# Mutating a nanobody against an actinomycete glyoxalase

The target was a glyoxalase from Actinomycetes, possibly a single domain of it.

Target sequence: MIQPISYVELNSPDLDATSSFLSAAFGWRPQPFAAPDYLVAAHGDAAGVDTGIMPSRDGQPRAIPVIRVEEMAAAIERVRRHGGTVVVEPFTITGVGQGCYITDPAGLLIGLHAYDAAA

Starting nanobody, numbered sequentially like the target: EVQLQASGGGFVQPGGSLRLSCAASGSGSLTFPVGWFRQAPGKEREFVSAIEGNKKGKSYYADSVKGRFTISRDNSKNTVYLQMNSLRAEDTATYYCAPAFGFLAADDDDYWGQGTQVTVSS

Co-folded model of the target and the binder:
């Protein structure tokens, strides 16, 4: 079963500049989500994925793809079995589910989300 | 399952030097960006320095530490170092090492760990 990219995180060295650019050039409307400097652009009826925009922690621009997984624990088991590494252990995203960060065997940064509305 | 442990803090006079270590444990290697961050009492945690996980290991620094601090990585020891020279009183803080990317809960003490204290005082 394919587990697709469902989200992208943009780490920007200048949040206002990036947000203003995406709004002006592409019609995005980033809105604060959980924190004033963590923005989410939900694309509504447009095809695509929702995208987070947040400050870069080290000043370097990054785009981190996030894969939606069915269940976080099972996904992490598959990641480890196939030579990946969990670099940030699963954490709770209130109202959404769980997040996690991994690297593939070549060091590519990838996020994981498990949407868990059921308990 | 990579765990990062910061150490090497201490007391030092202005103008002195210290070397901090960020040791990775577990089976993984440091193939991802690792950063140093610091928090002084009553202030927000701030970025200090980071190093890329690739072989070139490009390094980045906050303006306040450029020319005085040097970050490096020794893959054989699975450790990132921060060499701090020409220390000043304003460098006094608890220093933390952590991944230098993505969304990180700013208030999660389990994520940041205990850190290592650096105190610069005459």
């Amino acid at each position: 079963m394919i587990q697709p990219i469902s989200y992208v995180e943009l780490n920007s060295p200048d949040l206002d500049a990036t947000s203003s650019f995406l709004s002006a050039a592409f019609g995005w409307r980033p809105q604060p989500f959980a924190a004033p400097d963590y923005l989410v652009a939900a694309h509504g009826d447009a095809a695509g994925v929702d995208t987070g925009i947040m400050p870069s922690r080290d000043g370097q621009p990054r785009a981190i793809p996030v894969i939606r997984v069915e269940e976080m624990a099972a996904a992490i088991e598959r990641v480890r079995r196939h030579g990946g590494t969990v670099v940030v252990e699963p954490f709770t995203i209130t109202g959404v589910g769980q997040g996690c960060y991994i690297t593939d065997p070549a060091g590519l940064l990838i996020g994981l989300h498990a949407y868990d509305a059921a308990a | 399952e990579v765990q990062l442990q910061a150490s090497g803090g201490g007391f030092v006079q202005p103008g002195g030097s210290l070397r901090l270590s960020c040791a990775a444990s577990g089976s993984g290697s440091l193939t991802f960006p690792v950063g140093w961050f610091r928090q002084a009492p009553g202030k927000e945690r701030e970025f200090v320095s980071a190093i890329e996980g690739n072989k070139k290991g490009k390094s980045y620094y906050a303006d306040s530490v450029k020319g005085r601090f040097t970050i490096s990585r020794d893959n054989s020891k699975n450790t990132v170092y921060l060499q701090m020279n020409s220390l000043r009183a304003e460098d006094t803080a608890t220093y933390y090492c952590a991944p230098a990317f993505g969304f990180l809960a700013a208030d999660d003490d389990d994520y940041w760990g205990q850190g290592t204290q650096v105190t610069v005082s005459s």

All structures and binding effects here were computed, and only experiments could confirm them.

## CDR1 and CDR3

We begin with Phe32→Asp, for which the predicted binding outlook was negative. In the starting design, the binder's Phe32 rested against the target's Val87. With aspartate there, the complex could not be modelled reliably. A carboxylate pays heavily to shed its water and gets little back from a valine, which may explain the loss. The starting design remained the parent.

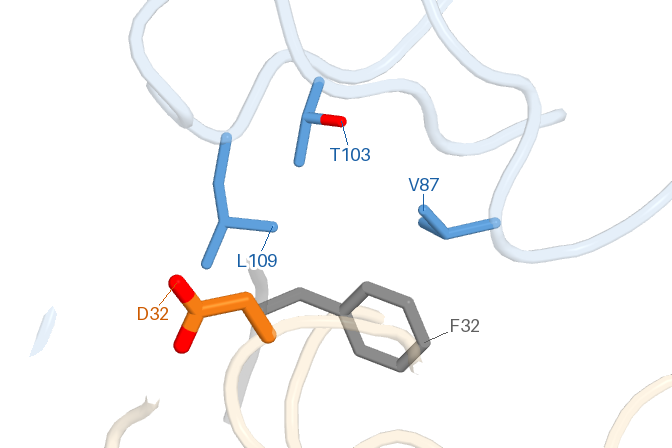
Phe32→Asp overlaid on the parent's pose near target Val87, Thr103 and Leu109, with the old side chain gray, the new one orange and target residues blue. Only one of the repeated predictions is pictured each time, with dashes for its possible hydrogen bonds; the text goes by what most predictions agree on, which may be fewer bonds.

Leu104→Asp was predicted to enhance affinity. This CDR3 position lay against the target's Arg57 both before and after the mutation. No salt bridge appeared, but a negative charge beside an arginine could still be more favorable than a leucine. This mutant became the parent.

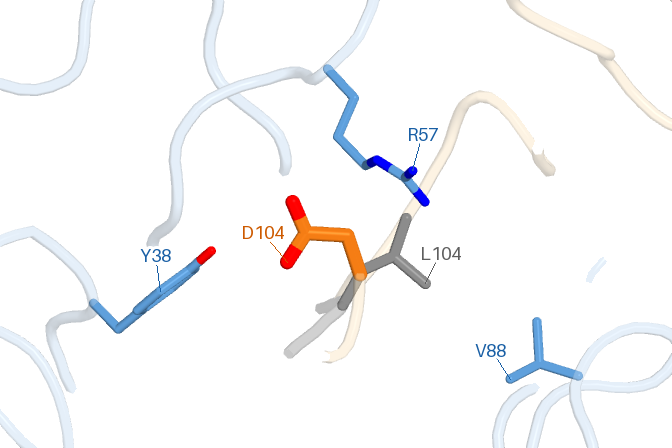
Leu104→Asp with target Tyr38, Arg57 and Val88.

The binder with Phe32→Val + Ala100→Pro + Gly102→Arg was a weaker predicted hit than the parent. Val32 still touched the target's Val87, and Pro100 still touched its Asp58, but proline gave up alanine's backbone hydrogen bond to target Arg62. Arg102 swapped glycine's backbone bond to target Asn11 for one to Arg57, and lay across Val88, Phe91 and Tyr101.

Elsewhere, the binder's Trp112 met target Arg57, while its Pro99 and Phe101 lost their backbone bonds to that arginine and Phe101 left Arg62. The loop seems to have resettled less favorably, though no single mutation could be blamed. The parent stayed.

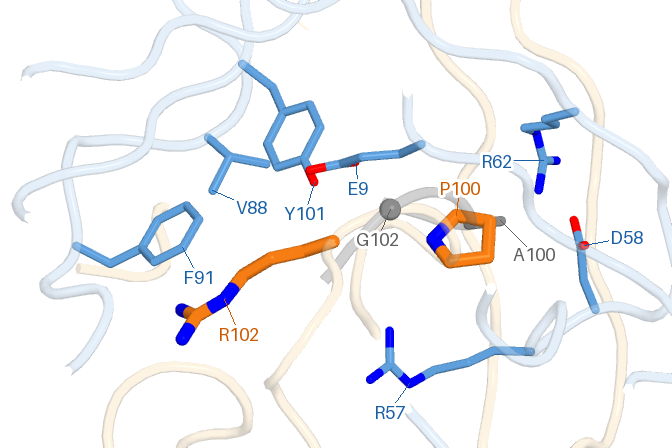
Gly102→Arg and Ala100→Pro with target Glu9, Arg57, Asp58, Arg62, Val88, Phe91 and Tyr101.

For Ser29→Gly + Gly102→Gln + Asp104→Phe, the computed outlook was positive. In CDR1, Gly29 grazed the target's Thr85, where serine had made no lasting contact. Gln102 kept the backbone bond to target Asn11, fitted against Met54, Pro55 and Arg57, and hydrogen-bonded to Arg57 and the Pro55 backbone. Phe104 left Arg57 for the target's Ala34, Tyr38 and Ile93, a largely nonpolar surface suited to an aromatic ring.

The binder also gained a hydrogen bond from Thr31 to target Thr103 and a salt bridge from Glu52 to target Arg62. Its Pro99 left Val88, and its Ala100 and Phe103 lost backbone bonds to the target. The new contacts plausibly outweighed those losses, but the credit belonged to the set. All three mutations were carried forward.

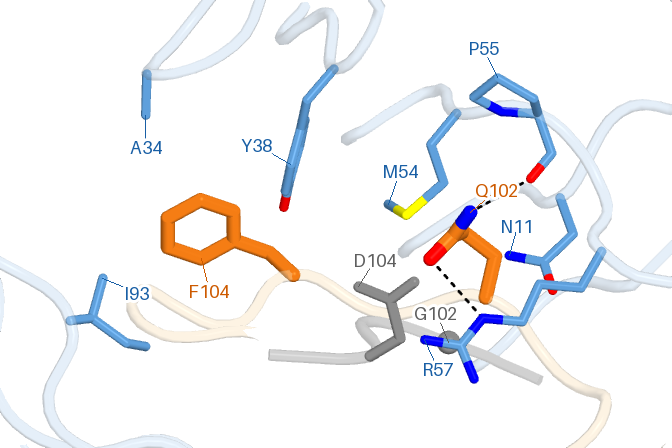
Gly102→Gln and Asp104→Phe with target Asn11, Ala34, Tyr38, Met54, Pro55, Arg57 and Ile93.

## Along the CDR3 loop

Ala106→Gly came out as affinity-neutral in the prediction. Alanine had only skimmed the target's Thr92, and glycine brushed Phe91, Thr92 and Ile93. The binder's Asp107 gained a hydrogen bond to target Thr94, while its Ala105 slipped off Phe91. The methyl group apparently contributed little, and the parent was kept.

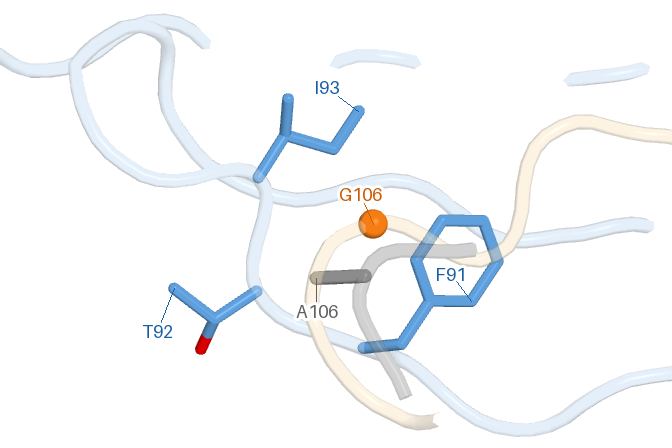
Ala106→Gly with target Phe91, Thr92 and Ile93.

Phe103→Tyr made a far weaker predicted hit than the parent. The binder's phenylalanine had nestled against the target's Val88 and Tyr101, and the mutant had no dependable placement. The two side chains differ by just a hydroxyl, so perhaps this site lacked either room or a hydrogen-bond partner for it. Phe103 stayed.

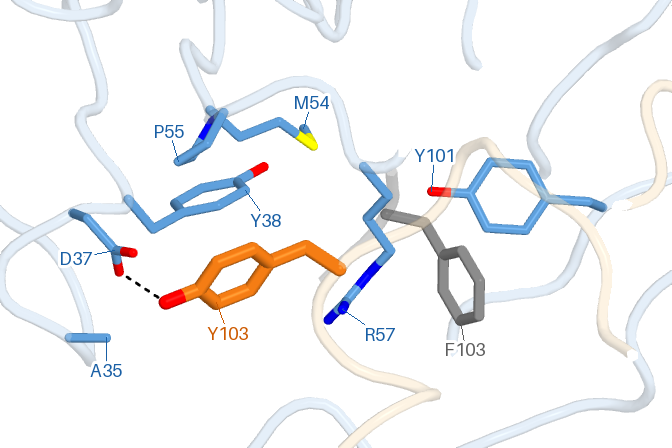
Phe103→Tyr with target Ala35, Asp37, Tyr38, Met54, Pro55, Arg57 and Tyr101.

With Tyr111→Gln, the modelled binding outlook was favorable. The binder's tyrosine had leaned on the target's Val88 and Phe91, whereas glutamine made no persistent contact. The contacts do not explain the gain, although removing a bulky ring might have let the rest of the loop sit more comfortably. This mutant became the parent.

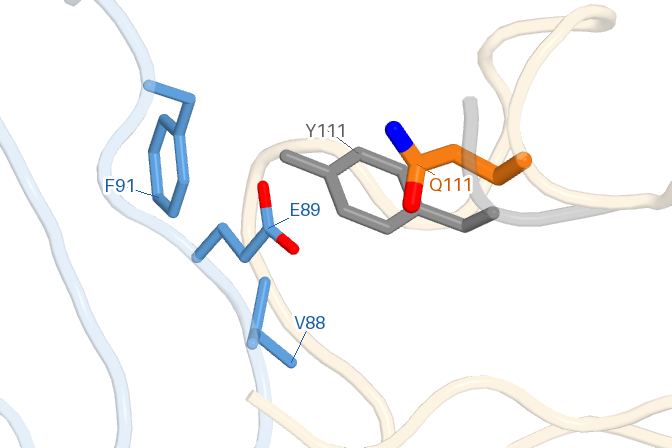
Tyr111→Gln with target Val88, Glu89 and Phe91.

Ala100→Ile + Gln102→Pro + Phe104→Ala was predicted to reduce affinity sharply. In the parent, Ala100 touched the target's Asp58, Gln102 bonded to its Asn11 and Pro55, and Phe104 covered its Phe33, Ala34, Tyr38, Phe91 and Ile93. The mutant gave no trustworthy complex. Isoleucine added bulk, proline removed hydrogen-bonding groups and stiffened the backbone, and alanine gave up the ring. Any of these could have mattered, and none was kept.

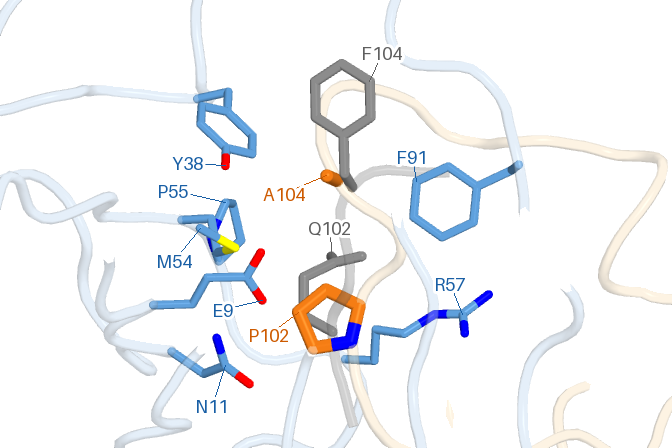
Gln102→Pro and Phe104→Ala with target Glu9, Asn11, Tyr38, Met54, Pro55, Arg57 and Phe91.

## Around the target's Asp58 and Arg62

The binder with Pro33→Arg was computed to be a weaker hit than the parent. Proline, in CDR1, had sat against the target's Arg62. Arginine formed a salt bridge with target Asp58, but also brought its positive charge close to Arg62.

The binder's Glu52 lost its own bridge to Arg62, Ala50 left Asp58, and Thr31 no longer nestled against target Thr103. New contacts from the binder's Phe103 and Gln111 to Arg57 evidently did not compensate. One salt bridge seems to have been bought at the price of another, with repulsion on top, and Pro33 stayed.

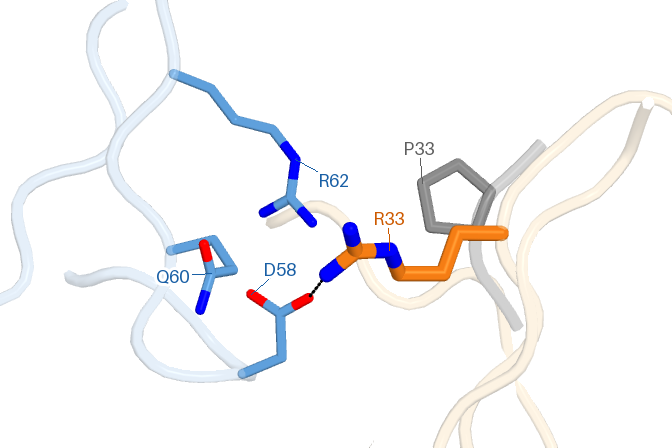
Pro33→Arg with target Asp58, Gln60 and Arg62.

For Ala100→Glu, the predicted outlook was strongly negative. The binder's alanine had fitted against the target's Asp58, and with glutamate no convincing arrangement emerged. A longer side chain may not have fitted, and a second carboxylate beside Asp58 could have made matters worse. The parent was unchanged.

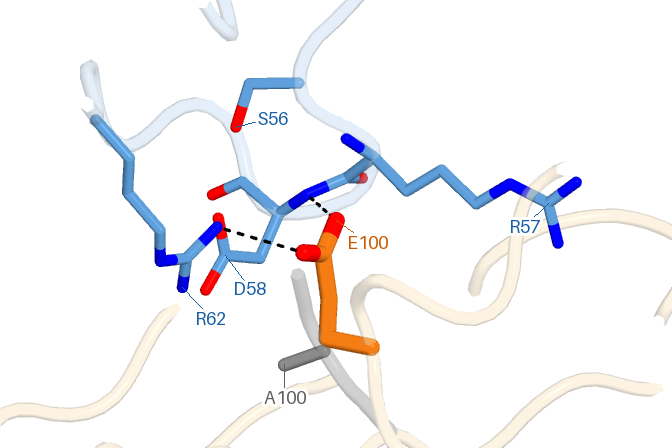
Ala100→Glu with target Ser56, Arg57, Asp58 and Arg62.

Pro33→Ser was modelled as strongly affinity-reducing. Where the binder's proline had met the target's Arg62, serine left the whole binding mode uncertain. Serine is small and uncharged, so repulsion could not account for both results at this position. What serine and arginine both lack is proline's ring, which may have held CDR1 in shape while offering Arg62 a nonpolar surface. Proline was retained.

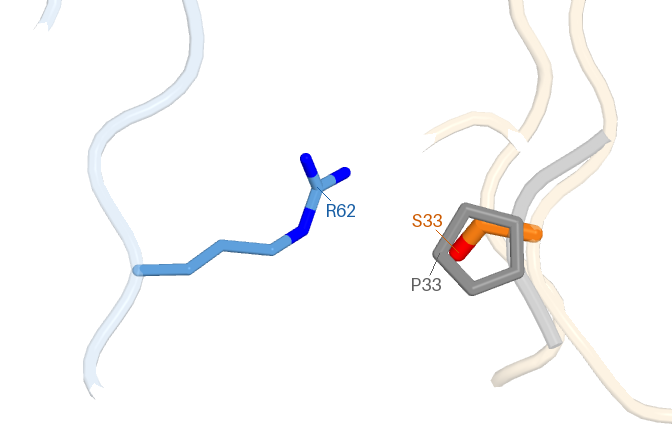
Pro33→Ser overlaid on the parent's pose beside target Arg62.

Ala100→His gave a much weaker predicted hit than the parent. Once again, replacing the binder's alanine beside the target's Asp58 left no credible model of the complex. Histidine carries no negative charge, so size looked like the simpler explanation for both this mutant and the glutamate. Ala100 stayed.

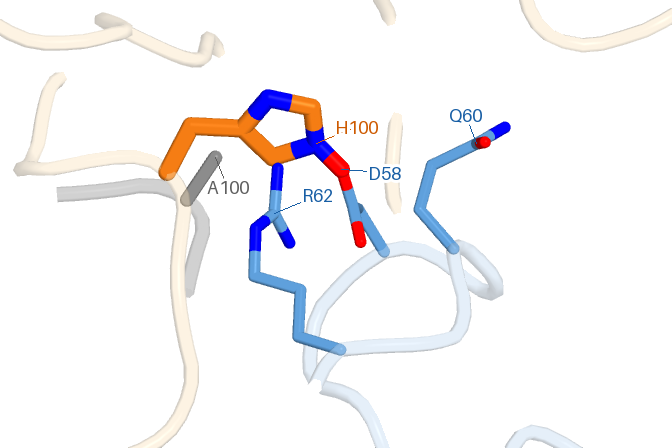
Ala100→His with target Asp58, Gln60 and Arg62.

## The CDR3 face and nearby CDR1

The computed outlook for Gly28→Ala + Phe101→Arg + Gln102→Asp was very unfavorable. Gly28 had only grazed the target's Thr85, but Phe101 had been tucked among its Arg62, Ile64, Val87, Tyr101 and Leu109, and Gln102 had spanned its Asn11, Met54, Pro55 and Arg57. The mutant could not be positioned with confidence.

Arginine would put a charge into a mostly hydrophobic site beside another arginine, and aspartate is shorter than glutamine and lacks its side-chain donor. Both were plausible causes, but neither was tested alone. The parent stood.

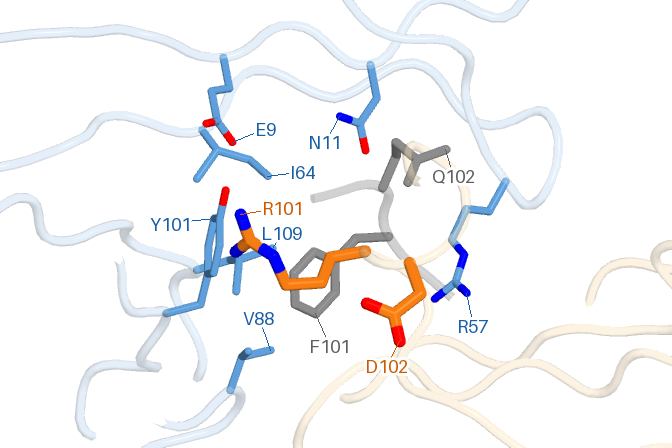
Phe101→Arg and Gln102→Asp overlaid on the parent's pose, with target Glu9, Asn11, Arg57, Ile64, Val88, Tyr101 and Leu109.

Gly28→Tyr + Pro99→Val + Ala100→Thr was predicted to lower affinity greatly. Tyr28 traded a light touch on the target's Thr85 for a hydrogen bond to its Arg80. Val99 kept proline's backbone bond to target Arg57 and added contact with Val88, while Thr100 exchanged the Asp58 contact for hydrogen bonds to Arg62. The binder's Phe101, Gln102 and Phe103 also made new contacts with Arg57.

In CDR1, however, Thr31 lost its hold on target Thr103, and Pro33 left Arg62. The new hydrogen bonds may have come with a poorer overall fit, though the three effects could not be separated. The set was dropped.

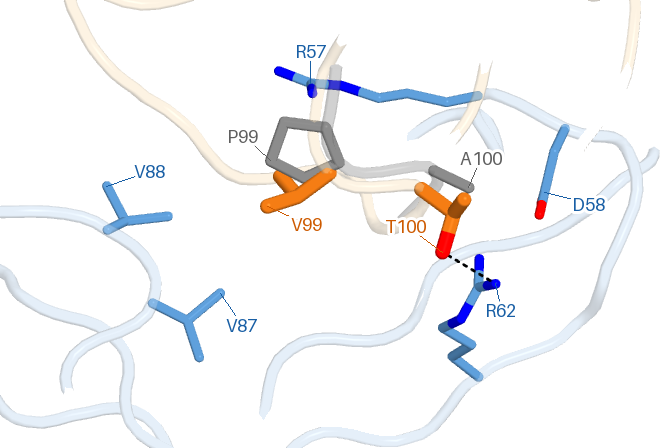
Ala100→Thr and Pro99→Val with target Arg57, Asp58, Arg62, Val87 and Val88.

The binder with Pro99→Trp was a far weaker modelled hit than the parent. Tryptophan preserved the backbone bond to the target's Arg57, lay against its Val87 and hydrogen-bonded to that valine's backbone. Meanwhile the binder's Phe32 moved from Val87 to Arg62 and Leu109, and both Pro33 and Glu52 lost Arg62, although Gln102 gained a bond to Arg57. The indole seems to have crowded CDR1 out of place. As with valine here, losing proline's constraint on the loop may also have mattered. Pro99 stayed.

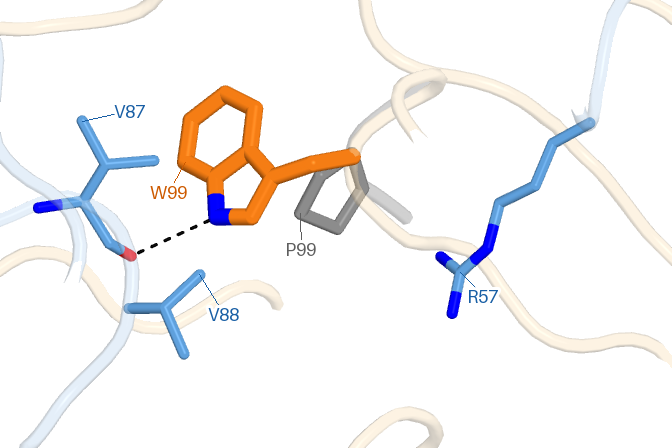
Pro99→Trp with target Arg57, Val87 and Val88.

For Ala105→Gly, the predicted outlook was neutral. Alanine had touched the target's Phe91, and glycine made no regular contact. The binder's Phe103 picked up Phe91 instead, and its Asp107 formed a salt bridge with target Arg57. These shifts may have offset the missing methyl, and the parent was kept.

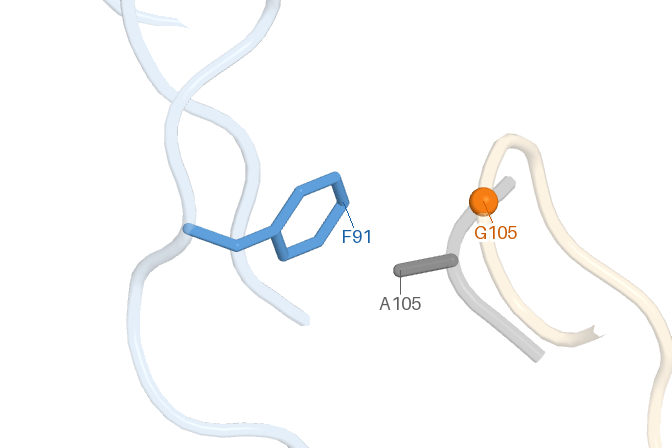
Ala105→Gly with target Phe91.

## What the target asks of a binder

The best design differed from the start by Ser29→Gly + Gly102→Gln + Leu104→Phe + Tyr111→Gln, with position 104 passing through aspartate on the way. It was predicted to bind far better than the starting nanobody, although its modelled interface earned only moderate confidence.

Final sequence: EVQLQASGGGFVQPGGSLRLSCAASGSGGLTFPVGWFRQAPGKEREFVSAIEGNKKGKSYYADSVKGRFTISRDNSKNTVYLQMNSLRAEDTATYYCAPAFQFFAADDDDQWGQGTQVTVSS

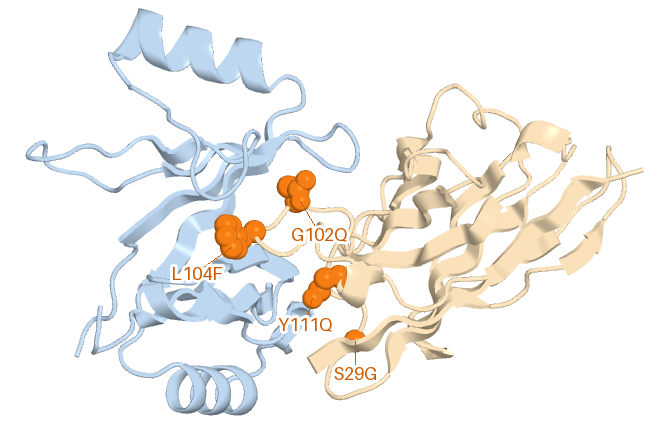
The whole final complex, with the target pale blue, the binder pale orange and side chains that differ from the start as orange spheres.

The predictions favored an aromatic CDR3. The binder's Phe101 filled the site around target Ile64, Val87 and Leu109, its Phe103 met Val88 and Tyr101, and its Phe104 covered the patch around Tyr38 and Ile93. Among these rings, Gln102 supplied neutral hydrogen bonds to the target's Asn11 and Pro55. Only position 103 had its phenylalanine replaced on its own, so the case for the others rested on contacts and combined mutants.

Around the target's Arg57, Asp58 and Arg62, the models preferred compact residues: proline at binder positions 33 and 99 and alanine at 100, with Glu52 pairing with Arg62. They also favored a hydrophobic residue at 32, against target Val87, and glutamine over tyrosine at 111. Positions 105 and 106 each tolerated glycine.

The predictions argued against acid at 32, arginine or serine at 33, bulk at 99 or 100, and a ring hydroxyl at 103. Above all, they warned against gaining a new contact at the expense of those already holding CDR1 and CDR3 on the target.